# Designing a minibinder against a Tenacibaculum peptidase C39-like protein

Target, a peptidase C39-like protein from Tenacibaculum: MKTTEFKAQPYLSKKCGQTCLAMITGKSIEEICKELGKEYYTNIVNDLQAYLEENGYKTLLSNGSFEVKNVPNNSIIRLEKLDESGHFIIKNEIGKIYDPNIGIVEKYMNDTKITHYLNFVKVQKKTTQ

Starting binder: MPRLTLDVDSNSPREVERALERLARRTELDRVYEVEGRLPDGRTFTAYIRRMADGPRAAWWYN

Modelled complex:
């Protein structure tokens, strides 16, 4: 059994969203950036959700105020950092937290700064003749 | 996860981040550390730090 392989975003790159997509899809960060046409910023609906739905995933977006422990496995999580900027992390298929800027961590902020999660499931395509 | 402590000499969030990055540069390459930190005004914080080849990383929040 293989778990999702961790990938780190480049230093000071602001590519957390692209890196999350790279970890989920197995593509390189560079390939994701090219396909999105974006190097620095991603929107959870227009970029992340749209990309996953176009690339063989079914998704469910939830917005509100959440704790990490209550987010489903296989989700991209949007955090609002202390400076009110957004950051994206993954809760993987076994509940581990992958932060593209840091690494694999055991827990994350205990406050209500989780603003969204985007749950994803890979859809297996059947070959049609 | 290995743990460290850090007393910061400024209440400024910018200086907290700089102190965490300096600490990360002294850690084992590519290993995540948890940090328990204290500000001069008595507040505490928790952080994760990592030294990577292309630069130090830190994330932190008040307790």
């Amino acid at each position: 059994m293989k778990t999702t392989e961790f990938k780190a975003q480049p230093y000071l790159s602001k590519k957390c969203g692209q890196t999350c997509l790279a970890m989920i899809t197995g593509k390189s960060i560079e390939e994701i950036c090219k396909e999105l046409g974006k190097e620095y910023y991603t929107n959870i609906v227009n970029d992340l959700q749209a990309y996953l739905e176009e690339n063989g995933y079914k998704t469910l977006l939830s917005n509100g105020s959440f704790e990490v422990k209550n987010v489903p496995n296989n989700s991209i999580i949007r955090l609002e950092k202390l400076d009110e900027s957004g950051h994206f992390i993954i809760k993987n298929e076994i509940g581990k937290i992958y932060d593209p800027n840091i690494g694999i961590v055991e827990k994350y902020m205990n406050d209500t700064k989780i603003t969204h999660y985007l749950n994803f499931v890979k859809v297996q395509k059947k070959t049609t003749q | 996860m290995p743990r460290l402590t850090l007393d910061v000499d400024s209440n400024s969030p910018r200086e907290v981040e700089r102190a965490l990055e300096r600490l990360a540069r002294r850690t084992e390459l590519d290993r995540v550390y948890e940090v328990e930190g204290r500000l001069p005004d008595g507040r505490t914080f928790t952080a994760y730090i990592r030294r990577m080849a292309d630069g130090p990383r830190a994330a932190w929040w008040y307790n």

All structures and binding outcomes here are computed, not measured.

## Mutant 1

The binder bearing p.Tyr48Leu + p.Pro56Glu + p.Ala58Phe is predicted to engage the target less tightly than the baseline, the starting binder. In the baseline, Tyr48 on strand 3 packs against target Val105 and Lys107 and hydrogen-bonds to the latter's backbone, a bond leucine's side chain cannot make. On strand 4, Pro56 rests on target Tyr11, and Ala58 grazes target Asn101 and Ile102. The mutant has no reliable pose, so the cause is uncertain.

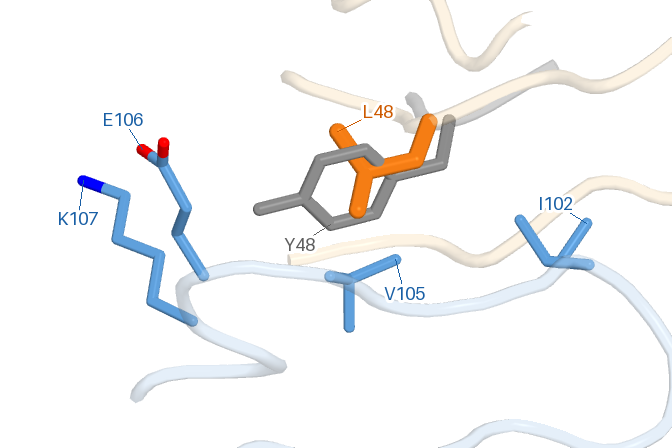
The p.Tyr48Leu edit overlaid on the baseline pose near target Val105 and Lys107, with the old side chain gray, the new one orange and target residues blue. The close-ups each come from a single predicted structure, whose polar contacts are dashed; the discussion ignores those that don't recur across predictions.

## Mutant 2

For p.Tyr48Leu + p.Arg50Met + p.Asp54Glu + p.Arg57Tyr, predicted affinity is lower than the baseline's. All four original residues hydrogen-bond to the target backbone: Tyr48 at Lys107, Arg50 at Ile102, Asp54 at Tyr11, and Arg57 at Gln9 and Asn101. Disturbing this network may explain why no convincing complex emerges.

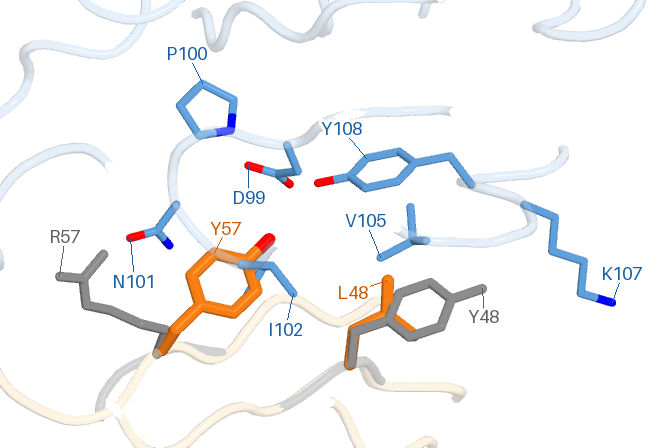
The p.Arg57Tyr and p.Tyr48Leu edits on the baseline pose, near target Asn101 and Lys107.

## Mutant 3

Compared with the baseline, the binder carrying p.Gly55Tyr shows a predicted loss of affinity. Gly55 only brushes target Tyr11, yet its replacement leaves the pose uncertain. Lying between binder Asp54 and Pro56, it may allow a backbone bend that other residues resist.

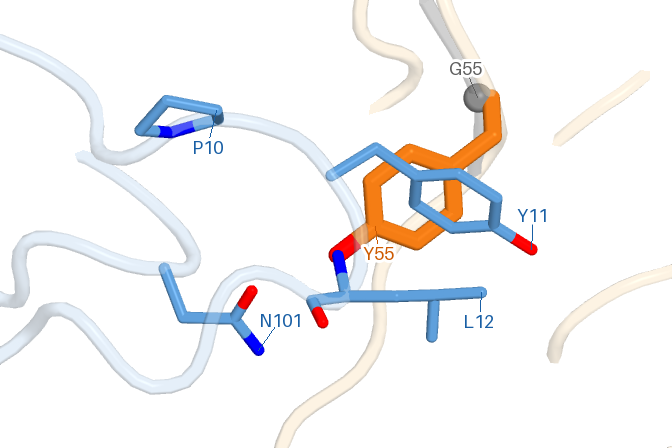
The p.Gly55Tyr edit on the baseline pose, near target Tyr11.

## Mutant 4

The binder bearing p.Asp9Ser + p.Val32Ile + p.Met52Phe is modelled to bind more tightly than the baseline, and replaces it. Loop residue Ile32 keeps valine's contact with target Ile102 and adds Gly103. On strand 3, Phe52 reaches beyond target Ala8 to Asn101 and Ile102. Binder position 9 makes no steady contact. Broader nonpolar packing plausibly outweighs the loss of binder Tyr48's packing on target Lys107 and binder Arg57's bond to the target Asn101 backbone.

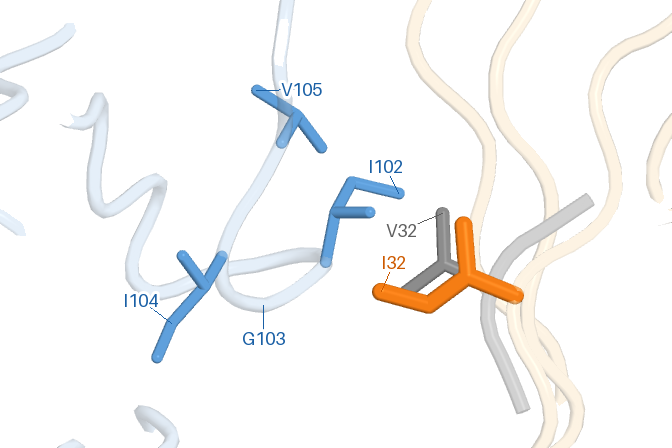
The p.Val32Ile edit near target Ile102 and Gly103.

## Mutant 5

For p.Leu6Phe, predicted affinity is higher than the baseline's, and the edit is kept. Neither side chain on strand 1 steadily touches the target, and binder Trp61 loses its packing on target Asn110. The contacts do not explain the gain.

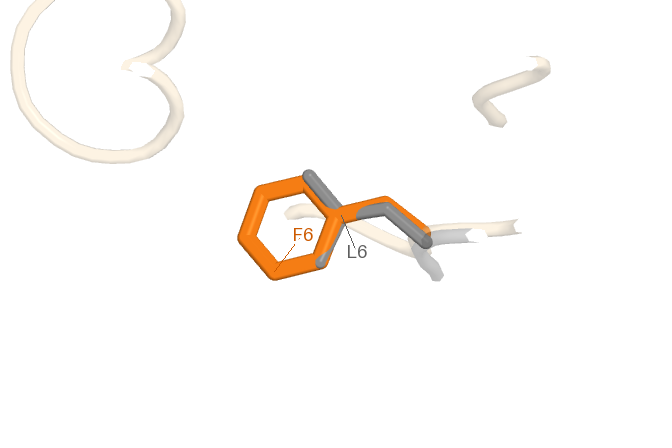
The p.Leu6Phe edit, with no target residue close enough to draw.

## Mutant 6

Compared with the baseline, the binder carrying p.Glu17Thr + p.Thr27Val shows essentially no change in predicted affinity. Neither position, on the helix and in a loop respectively, has a steady target contact before or after. The baseline stands.

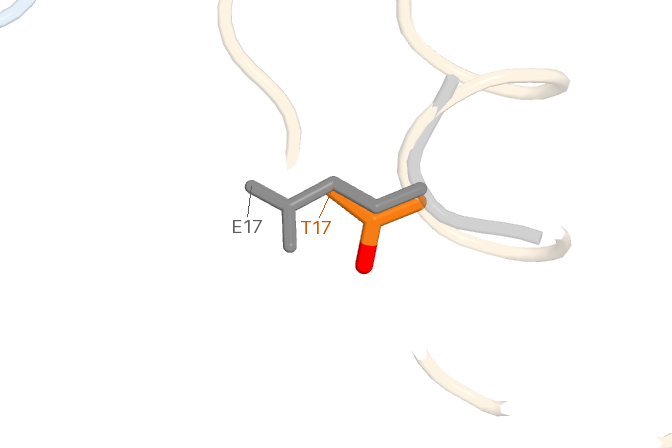
The p.Glu17Thr edit, with no target residue close enough to draw.

## Mutant 7

The binder bearing p.Ala58Ile + p.Ala59Val + p.Tyr62Gly is expected to bind far less tightly than the baseline. Both alanines lie by target Ile102, where branched side chains may crowd strand 4, while glycine removes the ring that packs on target Leu82. No dependable pose is available to separate these explanations.

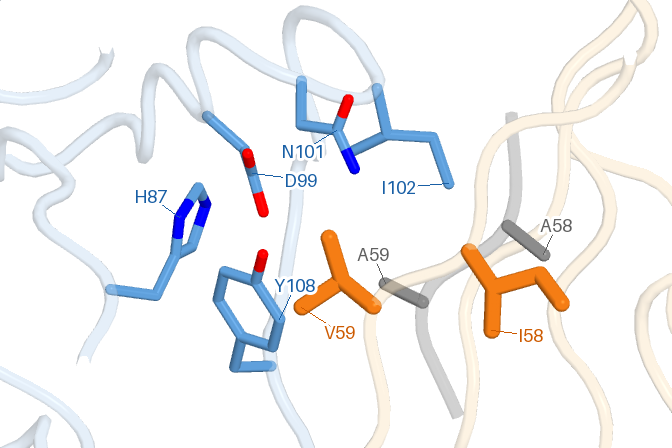
The p.Ala59Val and p.Ala58Ile edits near target Asn101, Ile102 and Tyr108.

## Mutant 8

For p.Arg3Thr + p.Glu17Thr + p.Leu39Phe + p.Tyr62Pro, predicted affinity is higher, making this the new baseline. Thr17 now hydrogen-bonds to target Asp83, binder Pro13 gains packing on target Leu82 and Asp83, and Pro62 preserves tyrosine's contact with target Leu82. Binder positions 3 and 39 stay off the interface. The helix's new foothold may explain the gain, but it seems to depend on context, since Thr17 makes no such bond in mutant 6.

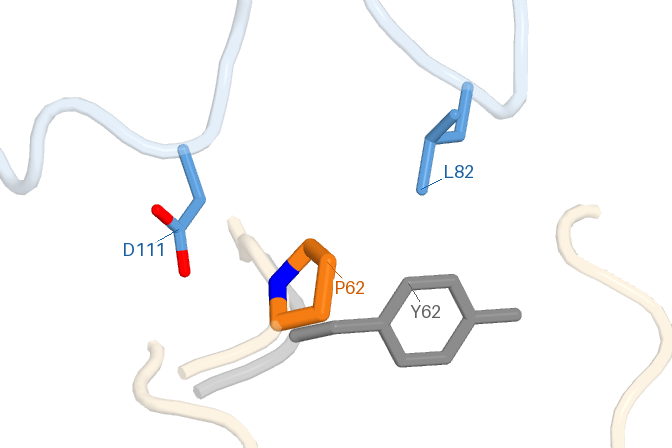
The p.Tyr62Pro edit near target Leu82 and Asp111.

## Mutant 9

Compared with the baseline, the binder carrying p.Gly55Ile shows a large predicted loss of affinity. As with tyrosine here, the pose becomes uncertain. Branched isoleucine restricts the backbone, supporting the inference that this spot beside target Tyr11 needs glycine's freedom.

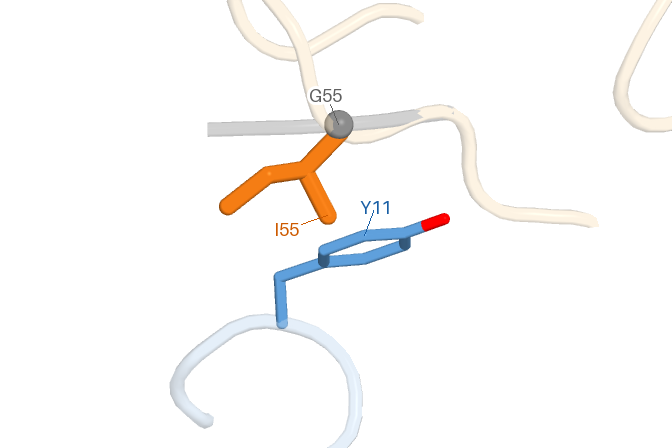
The p.Gly55Ile edit on the baseline pose, near target Tyr11.

## Mutant 10

The binder bearing p.Arg50Tyr + p.Phe52Arg + p.Pro56Arg is predicted to bind much less tightly than the baseline, and has no credible pose. It replaces the arginine bonded to the backbone of target Ile102 and puts flexible, charged chains where rings pack on target Ala8, Ile102 and Tyr11. Any of these could be costly.

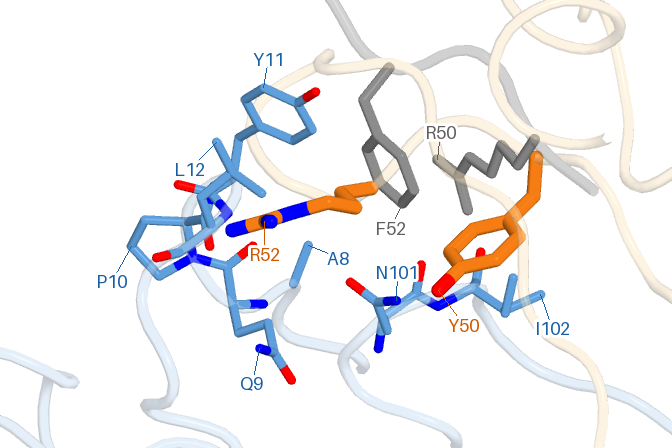
The p.Phe52Arg and p.Arg50Tyr edits on the baseline pose, near target Ala8 and Ile102.

## Mutant 11

For p.Arg14Ala + p.Gly55Ala + p.Pro56Asn, predicted affinity is far below the baseline's, with no reliable pose. Arg14 on the helix only skims target Asp83. Losing the glycine and proline beside target Tyr11 is the likelier cause, given the earlier results at binder position 55.

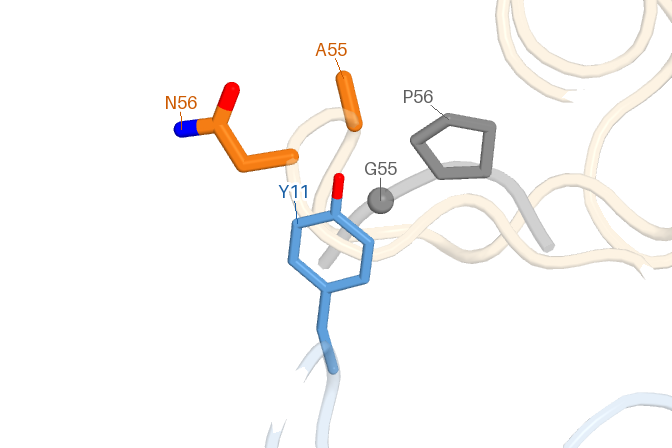
The p.Gly55Ala and p.Pro56Asn edits on the baseline pose, near target Tyr11.

## Mutant 12

Compared with the baseline, the binder carrying p.Arg14Asn + p.Tyr48His + p.Phe52Tyr + p.Arg57Ser shows a steep predicted loss of affinity. Serine is probably too short to reproduce Arg57's bonds to target Gln9 and Asn101, and both rings packing on target Ile102 change. Without a trustworthy pose, no one edit can be blamed.

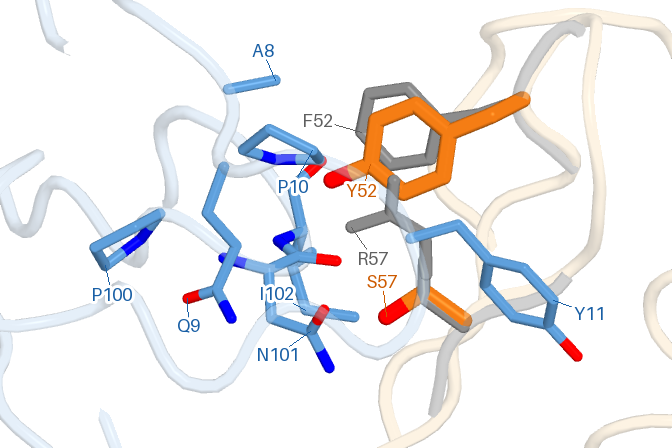
The p.Phe52Tyr and p.Arg57Ser edits on the baseline pose, near target Gln9, Asn101 and Ile102.

## Mutant 13

The binder bearing p.Ile32Ala + p.Tyr48Lys + p.Pro62Ala is modelled to bind far less tightly than the baseline, and its placement is uncertain. The alanines offer less surface to target Ile102, Gly103 and Leu82. Lysine replaces a ring with positive charge near target Lys107, probably a poor match.

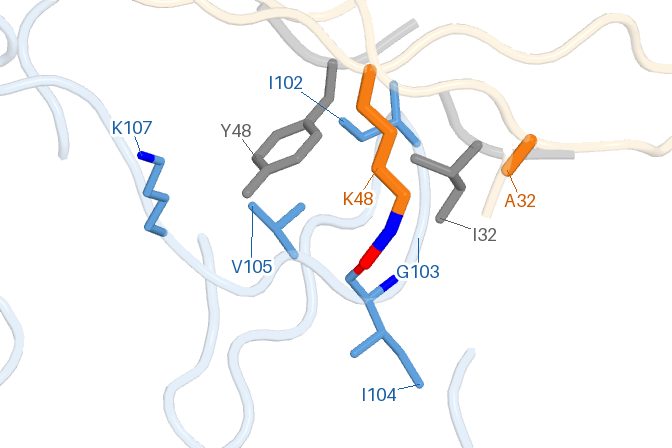
The p.Tyr48Lys and p.Ile32Ala edits near target Ile102, Val105 and Lys107.

## Mutant 14

For p.Tyr48Pro + p.Pro62Glu, predicted affinity is much lower than the baseline's. Pro48 packs on target Ile102, Val105 and Tyr108 but lacks tyrosine's bond to the target Lys107 backbone. Glu62 only grazes target Leu82 and the like-charged Asp111, and binder Thr17 loses its bond to target Asp83. New packing of binder Glu34 on target Lys107 apparently cannot compensate.

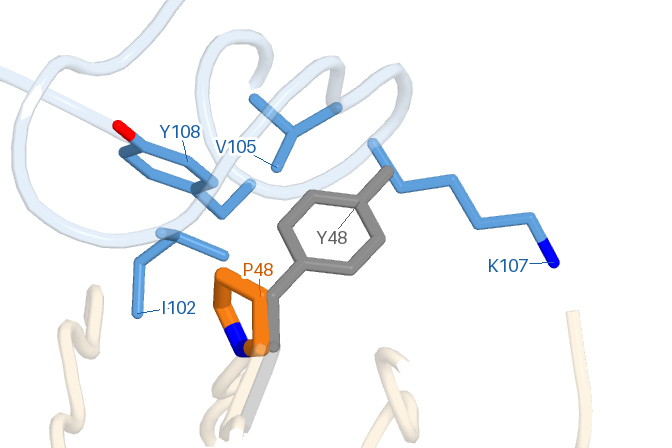
The p.Tyr48Pro edit near target Ile102, Val105, Lys107 and Tyr108.

## Mutant 15

Compared with the baseline, the binder carrying p.Asp7Thr + p.Ser12Asn shows a predicted gain in affinity and is carried forward. Neither position, on strand 1 and in a loop, steadily contacts the target. However, binder Tyr48, Ala59 and Trp60 gain packing on target Lys107, Tyr108 and Asp83 respectively, suggesting an indirect improvement in fit.

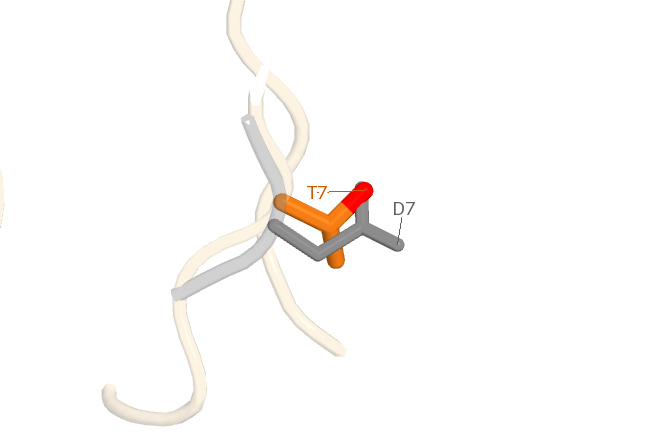
The p.Asp7Thr edit, with no target residue close enough to draw.

## Mutant 16

The binder bearing p.Arg50Tyr + p.Arg57Lys + p.Ala59Asn is expected to bind far less tightly than the baseline, with no convincing pose. Both hydrogen-bonding arginines go, and lysine keeps the charge but not the forked guanidinium group. Asparagine adds polar bulk where Ala59 fits against target Ile102 and Tyr108. Each change may contribute.

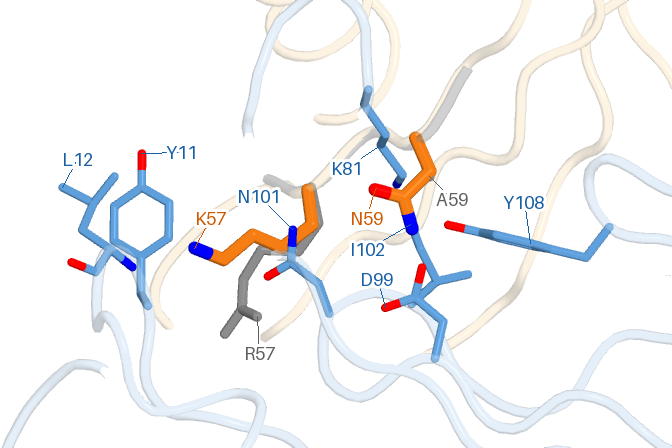
The p.Arg57Lys and p.Ala59Asn edits on the baseline pose, near target Asn101, Ile102 and Tyr108.

## Mutant 17

For p.Thr17Ala, predicted affinity is far lower than the baseline's. Removing the hydroxyl removes the bond to target Asp83, and binder Pro13 stops packing on that residue. Binder Ile32 and Ala59 also lose contacts, while Met1, Arg50 and Ala58 gain some. In this background, Thr17 appears to anchor the helix.

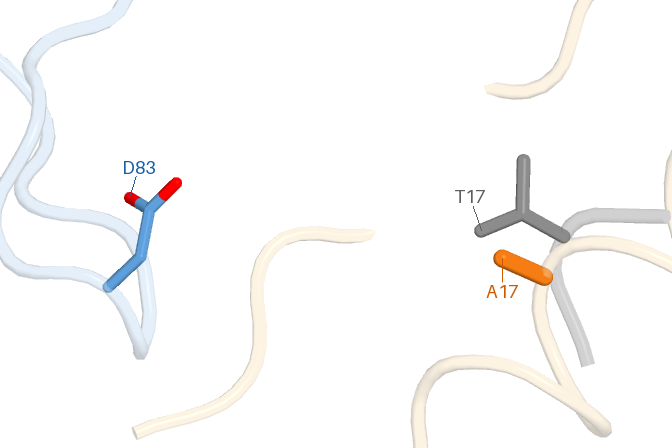
The p.Thr17Ala edit near target Asp83.

## Mutant 18

Compared with the baseline, the binder carrying p.Tyr48Gln shows a large predicted loss of affinity. Glutamine keeps the bond to the target Lys107 backbone and the packing on target Val105, but gives up packing on target Ile102, Lys107 and Tyr108. Binder Ile32 and Arg57 lose contacts too. The hydrogen bond alone seems insufficient without the ring's broad surface.

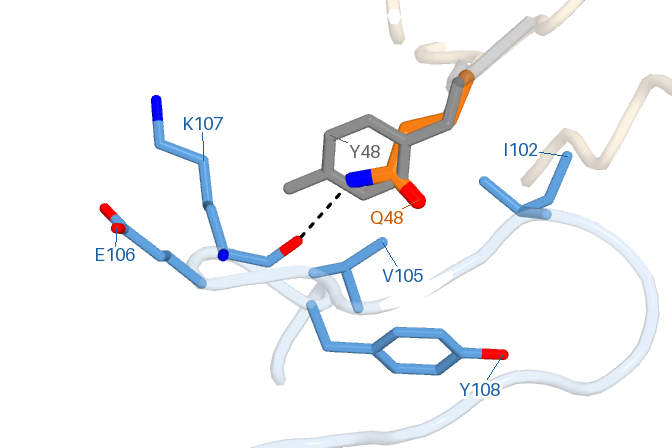
The p.Tyr48Gln edit near target Ile102, Val105, Lys107 and Tyr108.

## Mutant 19

The binder bearing p.Ala58His is predicted to bind much less tightly than the baseline. His58 gains a backbone hydrogen bond with target Asn101, which alanine only brushes, but binder Pro13 and Thr17 lose their hold on target Leu82 and Asp83. The larger side chain may shift the binder enough to lift its helix away.

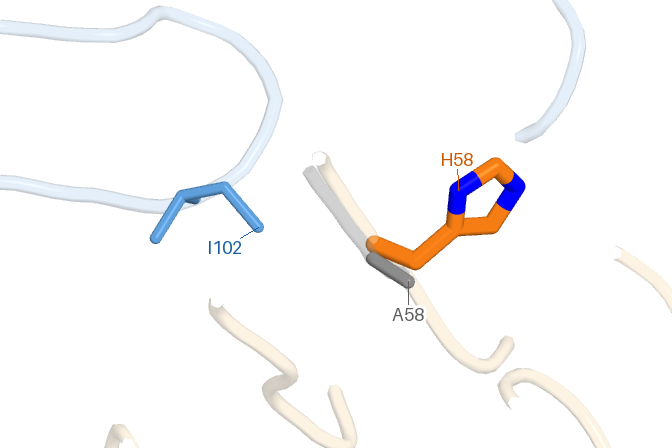
The p.Ala58His edit near target Ile102.

## What the predictions favor

The best design is mutant 15, which also inherits the edits of mutants 4, 5 and 8. It has a confidently modelled interface and far higher predicted affinity than the starting binder.

Final binder: MPTLTFTVSSNNPREVTRALERLARRTELDRIYEVEGRFPDGRTFTAYIRRFADGPRAAWWPN

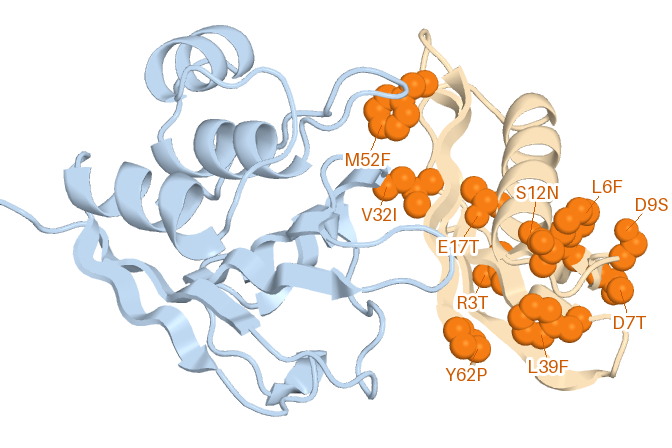
The final complex, with the target pale blue, the binder pale orange and side chains that differ from the start as orange spheres.

The predictions favor broad packing around target Ile102 to Met109, supplied by binder Ile32, Phe52, Trp61 and especially Tyr48, which combines a ring with a hydrogen bond. Binder positions 58 and 59 appear best left as small alanines.

They also favor hydrogen bonds to the target backbone from binder Arg50, Asp54 and Arg57, although none of these is tested alone. Beside target Tyr11, the binder fares best with Gly55 followed by Pro56. At target Leu82 and Asp83, the favored arrangement is the hydroxyl of binder Thr17 supported by packing from Pro13, Trp60 and Pro62.

The changes to avoid, on these predictions, are replacing binder Gly55, enlarging Ala58, removing Tyr48's ring or Thr17's hydroxyl and, less certainly, putting charge where nonpolar side chains meet the target.